Mutating an antibody Fv against ThiS

The target was the thiamine biosynthesis protein ThiS from Bacillales.

Target sequence: MQVLINGVTMTIPIDTNTVVQLLEHLKLNKELAIVEVNQVILQPEERDNTPIKEQDKIEIVQFVGGG

Starting VH and VL, each numbered sequentially: VH: QVQLQESGPGLVKPSETLSLTCTVSGFSNKHYTIHWVRQAPGKGLEWLGVINYSGTAFYNTPFTSRLTISVDTSKNQFSLKLSSVTAADTAVYYCARTDILDPIHWGQGTLVTVSS VL: EIVLTQSPDFQSVTPKEKVTITCRASQSVDFFFHWYQQKPDQSPKLLIKHADDLMSGIPSRFSGSGSGTDFTLTINSLEAEDAATYYCQQDRTLPPTFGQGTKLEIK

The two are predicted to dock like this:
Amino acid sequence: MQVLINGVTMTIPIDTNTVVQLLEHLKLNKELAIVEVNQVILQPEERDNTPIKEQDKIEIVQFVGGG
Amino acid sequence: QVQLQESGPGLVKPSETLSLTCTVSGFSNKHYTIHWVRQAPGKGLEWLGVINYSGTAFYNTPFTSRLTISVDTSKNQFSLKLSSVTAADTAVYYCARTDILDPIHWGQGTLVTVSS
Amino acid sequence: EIVLTQSPDFQSVTPKEKVTITCRASQSVDFFFHWYQQKPDQSPKLLIKHADDLMSGIPSRFSGSGSGTDFTLTINSLEAEDAATYYCQQDRTLPPTFGQGTKLEIK
Repeated sequence: MQVLINGVTMTIPIDTNTVVQLLEHLKLNKELAIVEVNQVILQPEERDNTPIKEQDKIEIVQFVGGG
Repeated sequence: QVQLQESGPGLVKPSETLSLTCTVSGFSNKHYTIHWVRQAPGKGLEWLGVINYSGTAFYNTPFTSRLTISVDTSKNQFSLKLSSVTAADTAVYYCARTDILDPIHWGQGTLVTVSS
Repeated sequence: EIVLTQSPDFQSVTPKEKVTITCRASQSVDFFFHWYQQKPDQSPKLLIKHADDLMSGIPSRFSGSGSGTDFTLTINSLEAEDAATYYCQQDRTLPPTFGQGTKLEIK
């Protein structure tokens, strides 16, 4: 499945179904990371239930970064 | 290579608005974020806020009524405005770029003194 | 917000000795914890990210350890160039916060 993360197309596992699962796949902090999906800012409690679809545009904010 | 340069007036009068610009060069077409951090002379570091590439900003709670962070992506410029300044706002102000793939890059900082 | 408390605030150290700086978080930050070095009139320099991941170009005499609430920065054989102020920092939760700093000087 391909999604756009911070302007870069990424291939992620097809079993990555929610924003929380995406953050886990990227090894990111689930509580700190500010997440915007298709220009909608997600509250932390919304991330478990927000589905990820092919070609979604995702913006993730972290302070230190780097993976 | 990525470079960040803060610019603005070195001196601001009390009660006025502090305005700074961070210019980013040498970047790719990635969507990065810009954080603003300040350091009062002889003191520690204080996070002010962040803005993403789309212009969505988040502020540290004490600054929500006074701080505006904005972006002009056509010029690769990020702006900070802090209103109603006092001597407590005297600090070196840094911008820092981060992305999920690249570690944080700090600008060199610019000193802003709030004085009559 | 998460308060980070460093120890000591200041240390005068003989070259080639081992230096240990500790940092305690008021609540768990897991491994979203980092160390910076700052020399006078310079921006902070990221030394170690995620508790123990040494940044490229940082000498191997620097190391980090810990998780959760208790973290340690170690300099195994101090060099004169290591005189600086060191900060711990967490980004587990917003706002990201920093320790108060530890100033190292050479005897």

All structures, and all gains, losses or ties in binding, were computed rather than measured.

Round 1 made VH D99S/VL F32Y. VH D99 had shared a backbone hydrogen bond with target G66, and VL F32 had rested against target L28 and N29. The pair was predicted to be harmless, and the starting design remained the incumbent. Serine kept the backbone bond, which evidently did not need the acid. Tyrosine bonded to the backbone of target N29, but VH H31 lost its bonds to target N6 and E59, perhaps offsetting that gain.

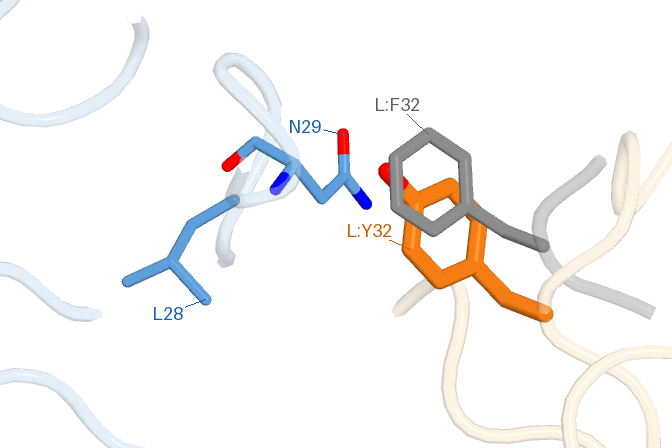
VL F32Y beside target L28 and N29, with the old side chain gray, the new one orange and target residues blue. These views use one predicted model apiece and draw its polar contacts as dashes; the text follows the consensus of the predictions, so the two can differ.

Round 2 tried VH D102N/VL L94H. The aspartate had bonded through its backbone to target G66, while the leucine had touched target L32 and I34. Predicted binding was weaker, and the complex could not be modelled reliably. Polar histidine may have suited those aliphatic neighbours poorly.

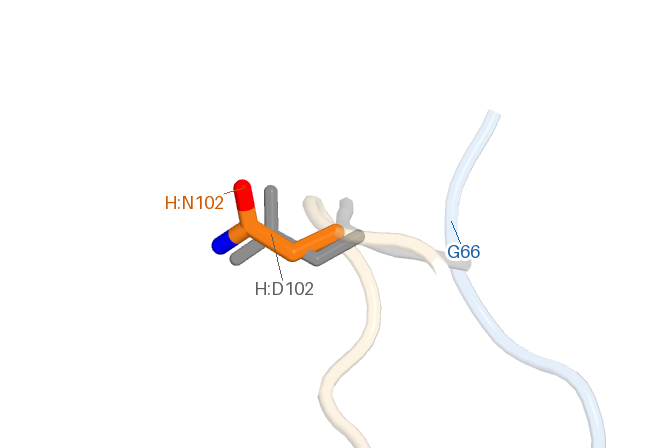
VH D102N with target G66.

In round 3, VH T33V/I104P replaced a threonine lying against target V61 and an isoleucine that contacted target F63 and V64 and bonded to the V64 backbone. Predicted affinity fell. No dependable structure emerged, but proline lacks an amide hydrogen and restricts the backbone, so it could have disrupted that pairing.

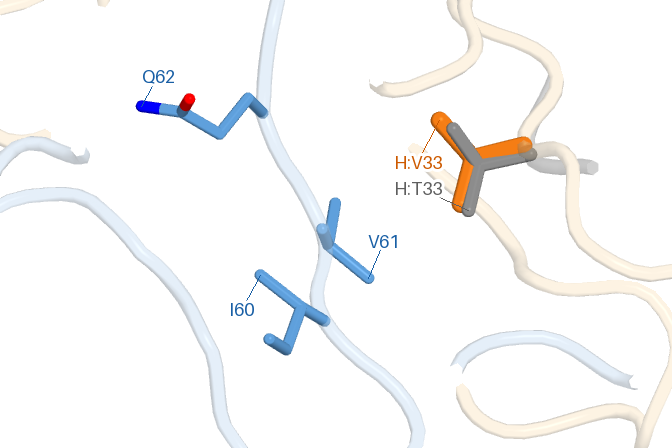
VH T33V laid onto the incumbent's pose, near target I60, V61 and Q62.

Round 4 introduced VH I100Y/D102F. Both original residues had made backbone bonds to target G66, and the isoleucine had also touched target I60. Predicted binding was about the same, so the incumbent stayed. In a shifted pose, tyrosine reached target I5, N6, L26 and L28, while phenylalanine found no steady partner. The broader packing may have compensated for losing the G66 bonds.

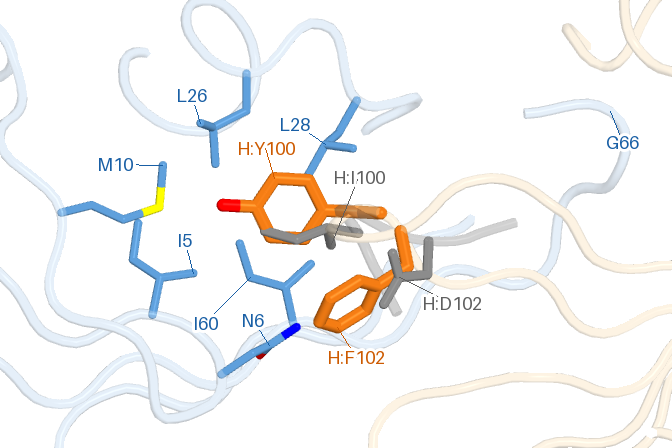
VH I100Y/D102F with target I5, N6, L26, L28, I60 and G66.

Round 5 combined VH V50F/VL D91M. The valine had sat against target V61. The aspartate had contacted target L32 and F63 and hydrogen-bonded to N29 and the backbone of V64. This variant was expected to be a much weaker binder, and its placement was uncertain. Either larger side chain might have crowded the target segment from V61 to V64.

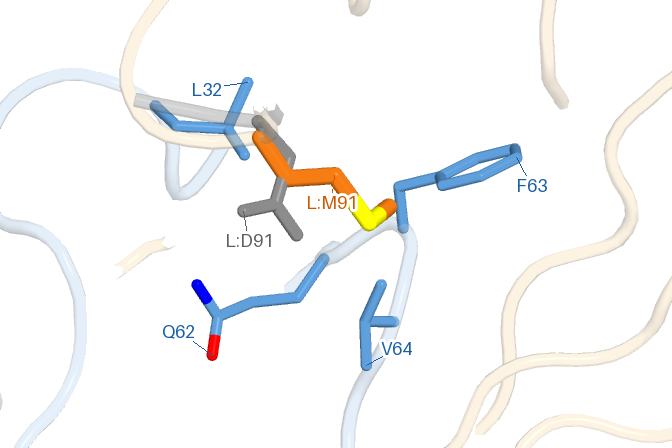
VL D91M superposed on the incumbent's pose, with target L32, Q62, F63 and V64.

Round 6 tested VH L101G/I104R in CDR-H3, where leucine had touched target M10 and isoleucine target F63 and V64. The mutations were predicted to be harmful and yielded no trustworthy pose. Glycine may have loosened the loop, and arginine would have brought charge to a nonpolar contact.

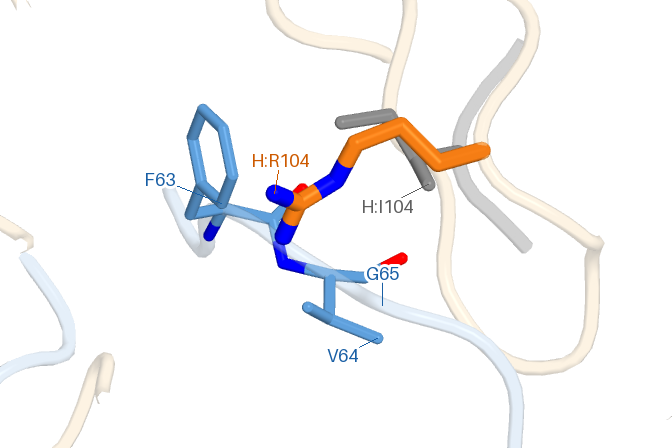
VH I104R laid onto the incumbent's pose, beside target F63, V64 and G65.

Round 7 made VH L101I/VL R92L, altering the leucine next to target M10 and an arginine that had formed a salt bridge with target E31 and hydrogen bonds with N29 and L32. Together they were predicted to diminish binding. The new contacts could not be established, but leucine cannot form a salt bridge, which offered a plausible explanation.

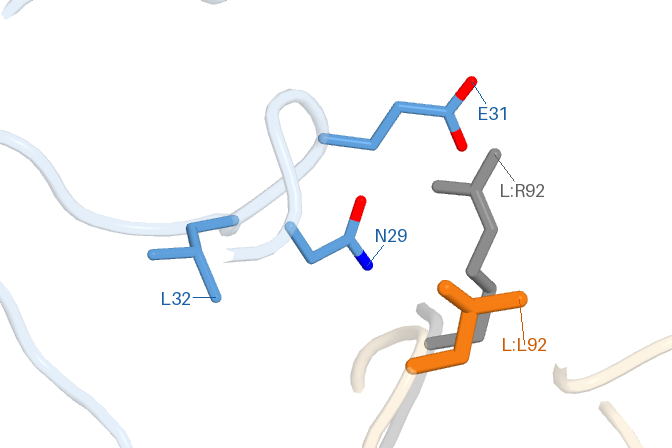
VL R92L with target N29, E31 and L32.

In round 8 came VH I100S/VL H34F. The isoleucine had met target I60 and G66, and the histidine target V64. Predicted affinity fell, with no well-defined binding mode. Small, polar serine may have given up useful hydrophobic packing.

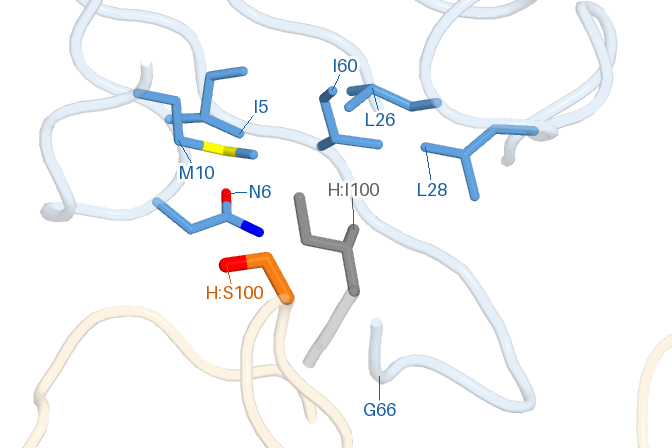
VH I100S among target I5, L26, L28, I60 and G66.

Round 9 applied VL F32N/H34F, changing the CDR-L1 residues that had touched target L28 and N29, and target V64, respectively. Predicted binding held steady, and the incumbent was kept. Asparagine only grazed target E31, while phenylalanine maintained the V64 contact. This tolerance pointed toward VH I100S as the problem in round 8, without proving it.

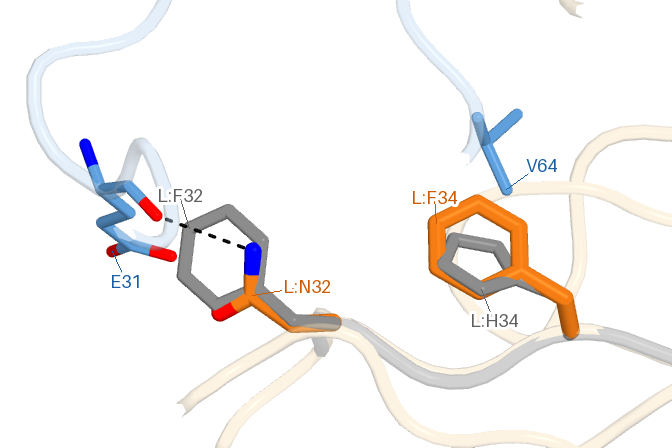
VL F32N/H34F near target E31 and V64, with the old binder laid onto the new pose.

Round 10 paired VH F58Y/VL D91I. The phenylalanine had covered target I34 and I41, and the aspartate had engaged target N29, L32, F63 and V64. Predicted affinity hardly moved, and neither mutation was retained. The pose shifted, leaving tyrosine without a stable contact, while isoleucine kept the backbone bond to target N29 and lay against V64 and G65. An acid at VL 91 thus seemed dispensable, at least in this arrangement.

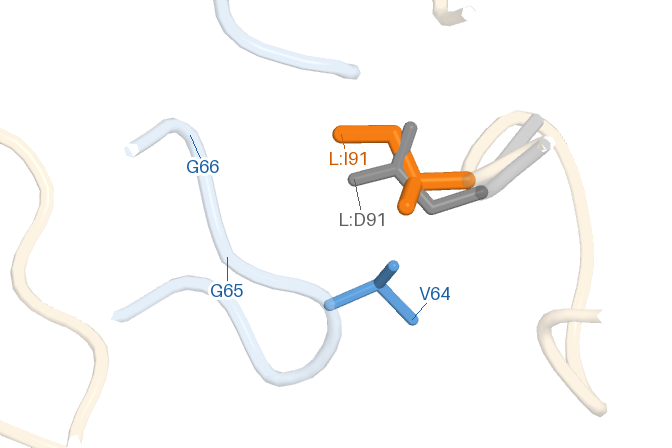
VL D91I near target V64, G65 and G66, with the old binder laid onto the new pose.

Round 11 examined VH H31Y/VL R92V. The histidine had touched target G7 and bonded to N6 and E59, and the arginine had paired with target E31. The result was expected to be a weaker binder, and its geometry was unresolved. As in round 7, losing the salt bridge was a possible cause, although the bulkier tyrosine could also have contributed.

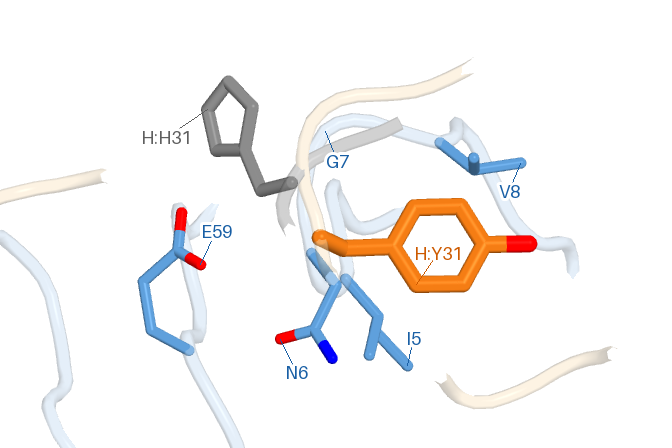
VH H31Y laid onto the incumbent's pose, with target I5, N6, G7, V8 and E59.

Round 12 made VH N52S/VL F33L. The CDR-H2 asparagine had only brushed target E36, E59 and V61, and the phenylalanine had no consistent target contact. Predicted binding was far stronger, and this variant became the incumbent. Serine touched target N6 and hydrogen-bonded to E59, while VH H31 rearranged to reach target I5 and the backbone of V8. A shorter side chain may have let CDR-H2 settle more closely. The new leucine made no steady contact either, but an indirect contribution could not be excluded.

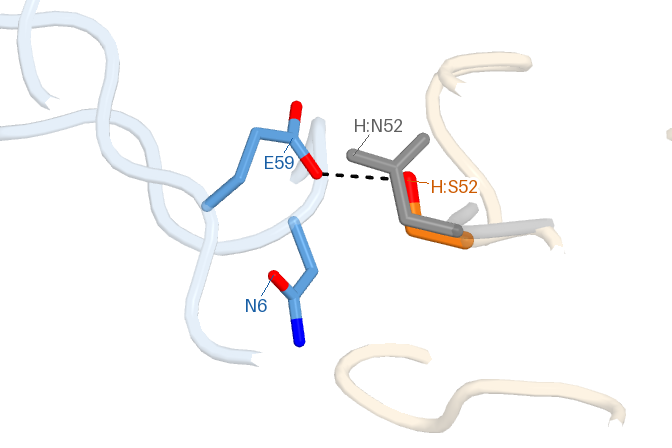
VH N52S beside target N6 and E59, with the old binder laid onto the new pose.

Round 13 tried VH S52R/VL F31L, replacing the serine at target N6 and E59 and a phenylalanine against target N29. Predicted affinity fell sharply, and no reliable complex was obtained. Although arginine could in principle pair with target E59, it may have been too long for the space.

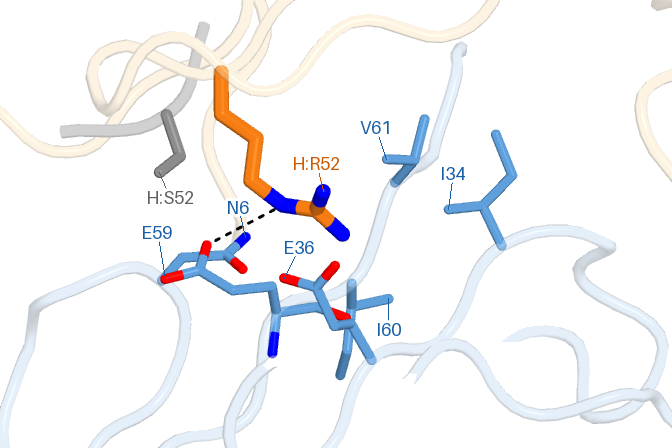
VH S52R with target N6, I34, E36, E59, I60 and V61.

Round 14 introduced VH I100F/I104L. In the incumbent, VH I100 had touched target L26 and L28, and VH I104 target F63 and V64. The pair was predicted to boost binding and was carried into a new incumbent. Phenylalanine kept both leucine contacts and added target I60 and a backbone bond to G66, while VH L104 preserved its predecessor's interactions. VL K49 also gained a bond to the target G66 backbone. The ring probably filled the hydrophobic patch better, though neither mutation was tested alone.

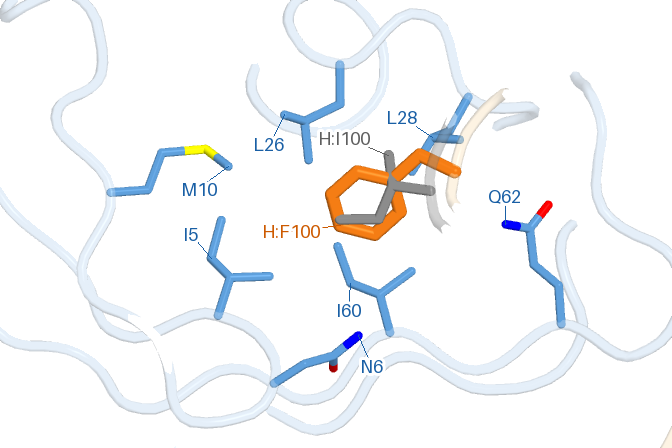
VH I100F among target I5, M10, L26, L28 and I60.

In round 15, VH H31F/VL H34M replaced one histidine lying against target I5, V8 and M10 and another against target V64. Predicted binding was much weaker. Both new residues kept the old contacts, so those did not explain the drop. Elsewhere, VH L104 lost its backbone bond to target V64, which may have mattered.

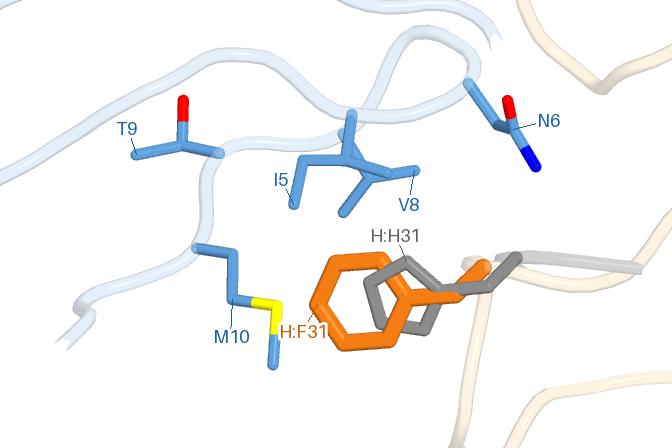
VH H31F with target I5, N6, V8, T9 and M10.

Round 16 tested VH F100S/VL P96I. The ring had spanned target L26, L28 and I60, and the proline had flanked target F63. The combination was predicted to be very harmful and could not be positioned with certainty. Serine presumably left the hydrophobic patch uncovered, and isoleucine may have distorted CDR-L3 around target F63.

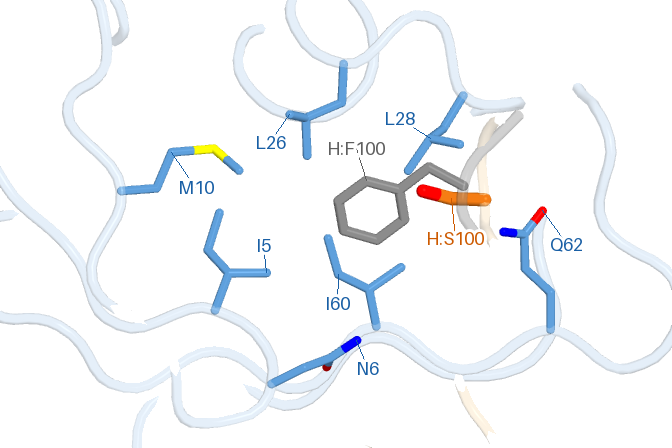
VH F100S laid onto the incumbent's pose, near target I5, M10, L26, L28 and I60.

Round 17 made VH T98I/L104D. The threonine had touched target Q62 and bonded to the F63 backbone, and the leucine had held target F63 and V64. The pair was predicted to diminish binding greatly. The pose moved: isoleucine contacted target F63 and V64 without the hydrogen bond, and aspartate merely skimmed target G65. Removing a hydroxyl and placing charge at a nonpolar site were both plausible causes.

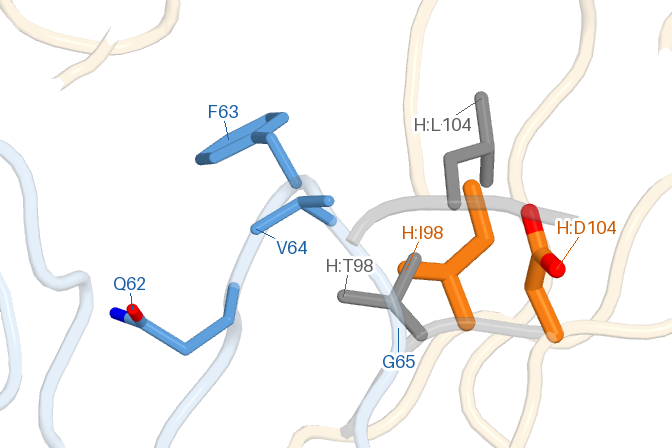
VH T98I/L104D with target Q62, F63, V64 and G65.

The best design was the incumbent from round 14, carrying VH N52S/I100F/I104L and VL F33L. It had a confidently modelled interface and was expected to be a far stronger binder than the starting design.

Final sequences: VH: QVQLQESGPGLVKPSETLSLTCTVSGFSNKHYTIHWVRQAPGKGLEWLGVISYSGTAFYNTPFTSRLTISVDTSKNQFSLKLSSVTAADTAVYYCARTDFLDPLHWGQGTLVTVSS VL: EIVLTQSPDFQSVTPKEKVTITCRASQSVDFFLHWYQQKPDQSPKLLIKHADDLMSGIPSRFSGSGSGTDFTLTINSLEAEDAATYYCQQDRTLPPTFGQGTKLEIK

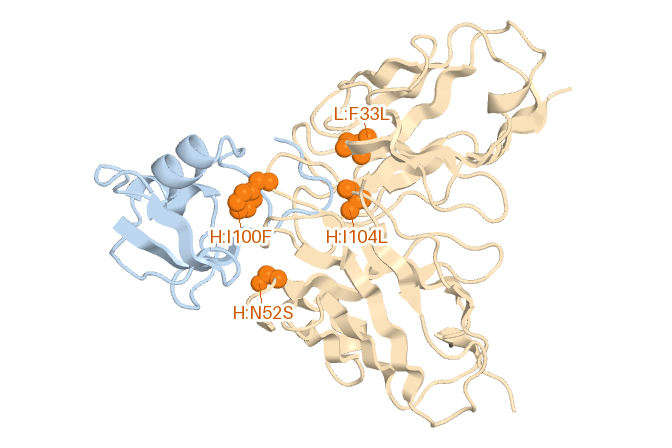
The final complex, with the target pale blue, the binder pale orange and side chains that differ from the start as orange spheres.

Overall, the predictions favored a binder that enclosed target F63 between its domains, using VH H35, V37, W47 and W106 and VL Q89, D91, P96 and F98, while hydrogen-bonding along the target backbone from Q62 to G66. They favored an aliphatic residue at VH 104 able to pair with the backbone of target V64, and a large hydrophobic one at VH 100, with phenylalanine faring best against target L26, L28 and I60. Around this core, they favored a small hydrogen-bond donor at VH 52 facing target E59 (introduced together with VL L33), arginine at VL 92 opposite target E31, and retention of VH H31 and T98.

Predicted binding was weaker in variants with charge or proline at VH 104, serine at VH 100, bulky residues at VH 50 or 52, larger rings at VH 31, or aliphatic residues at VL 92. Because every mutation was tested with a partner, each of these preferences remained an inference.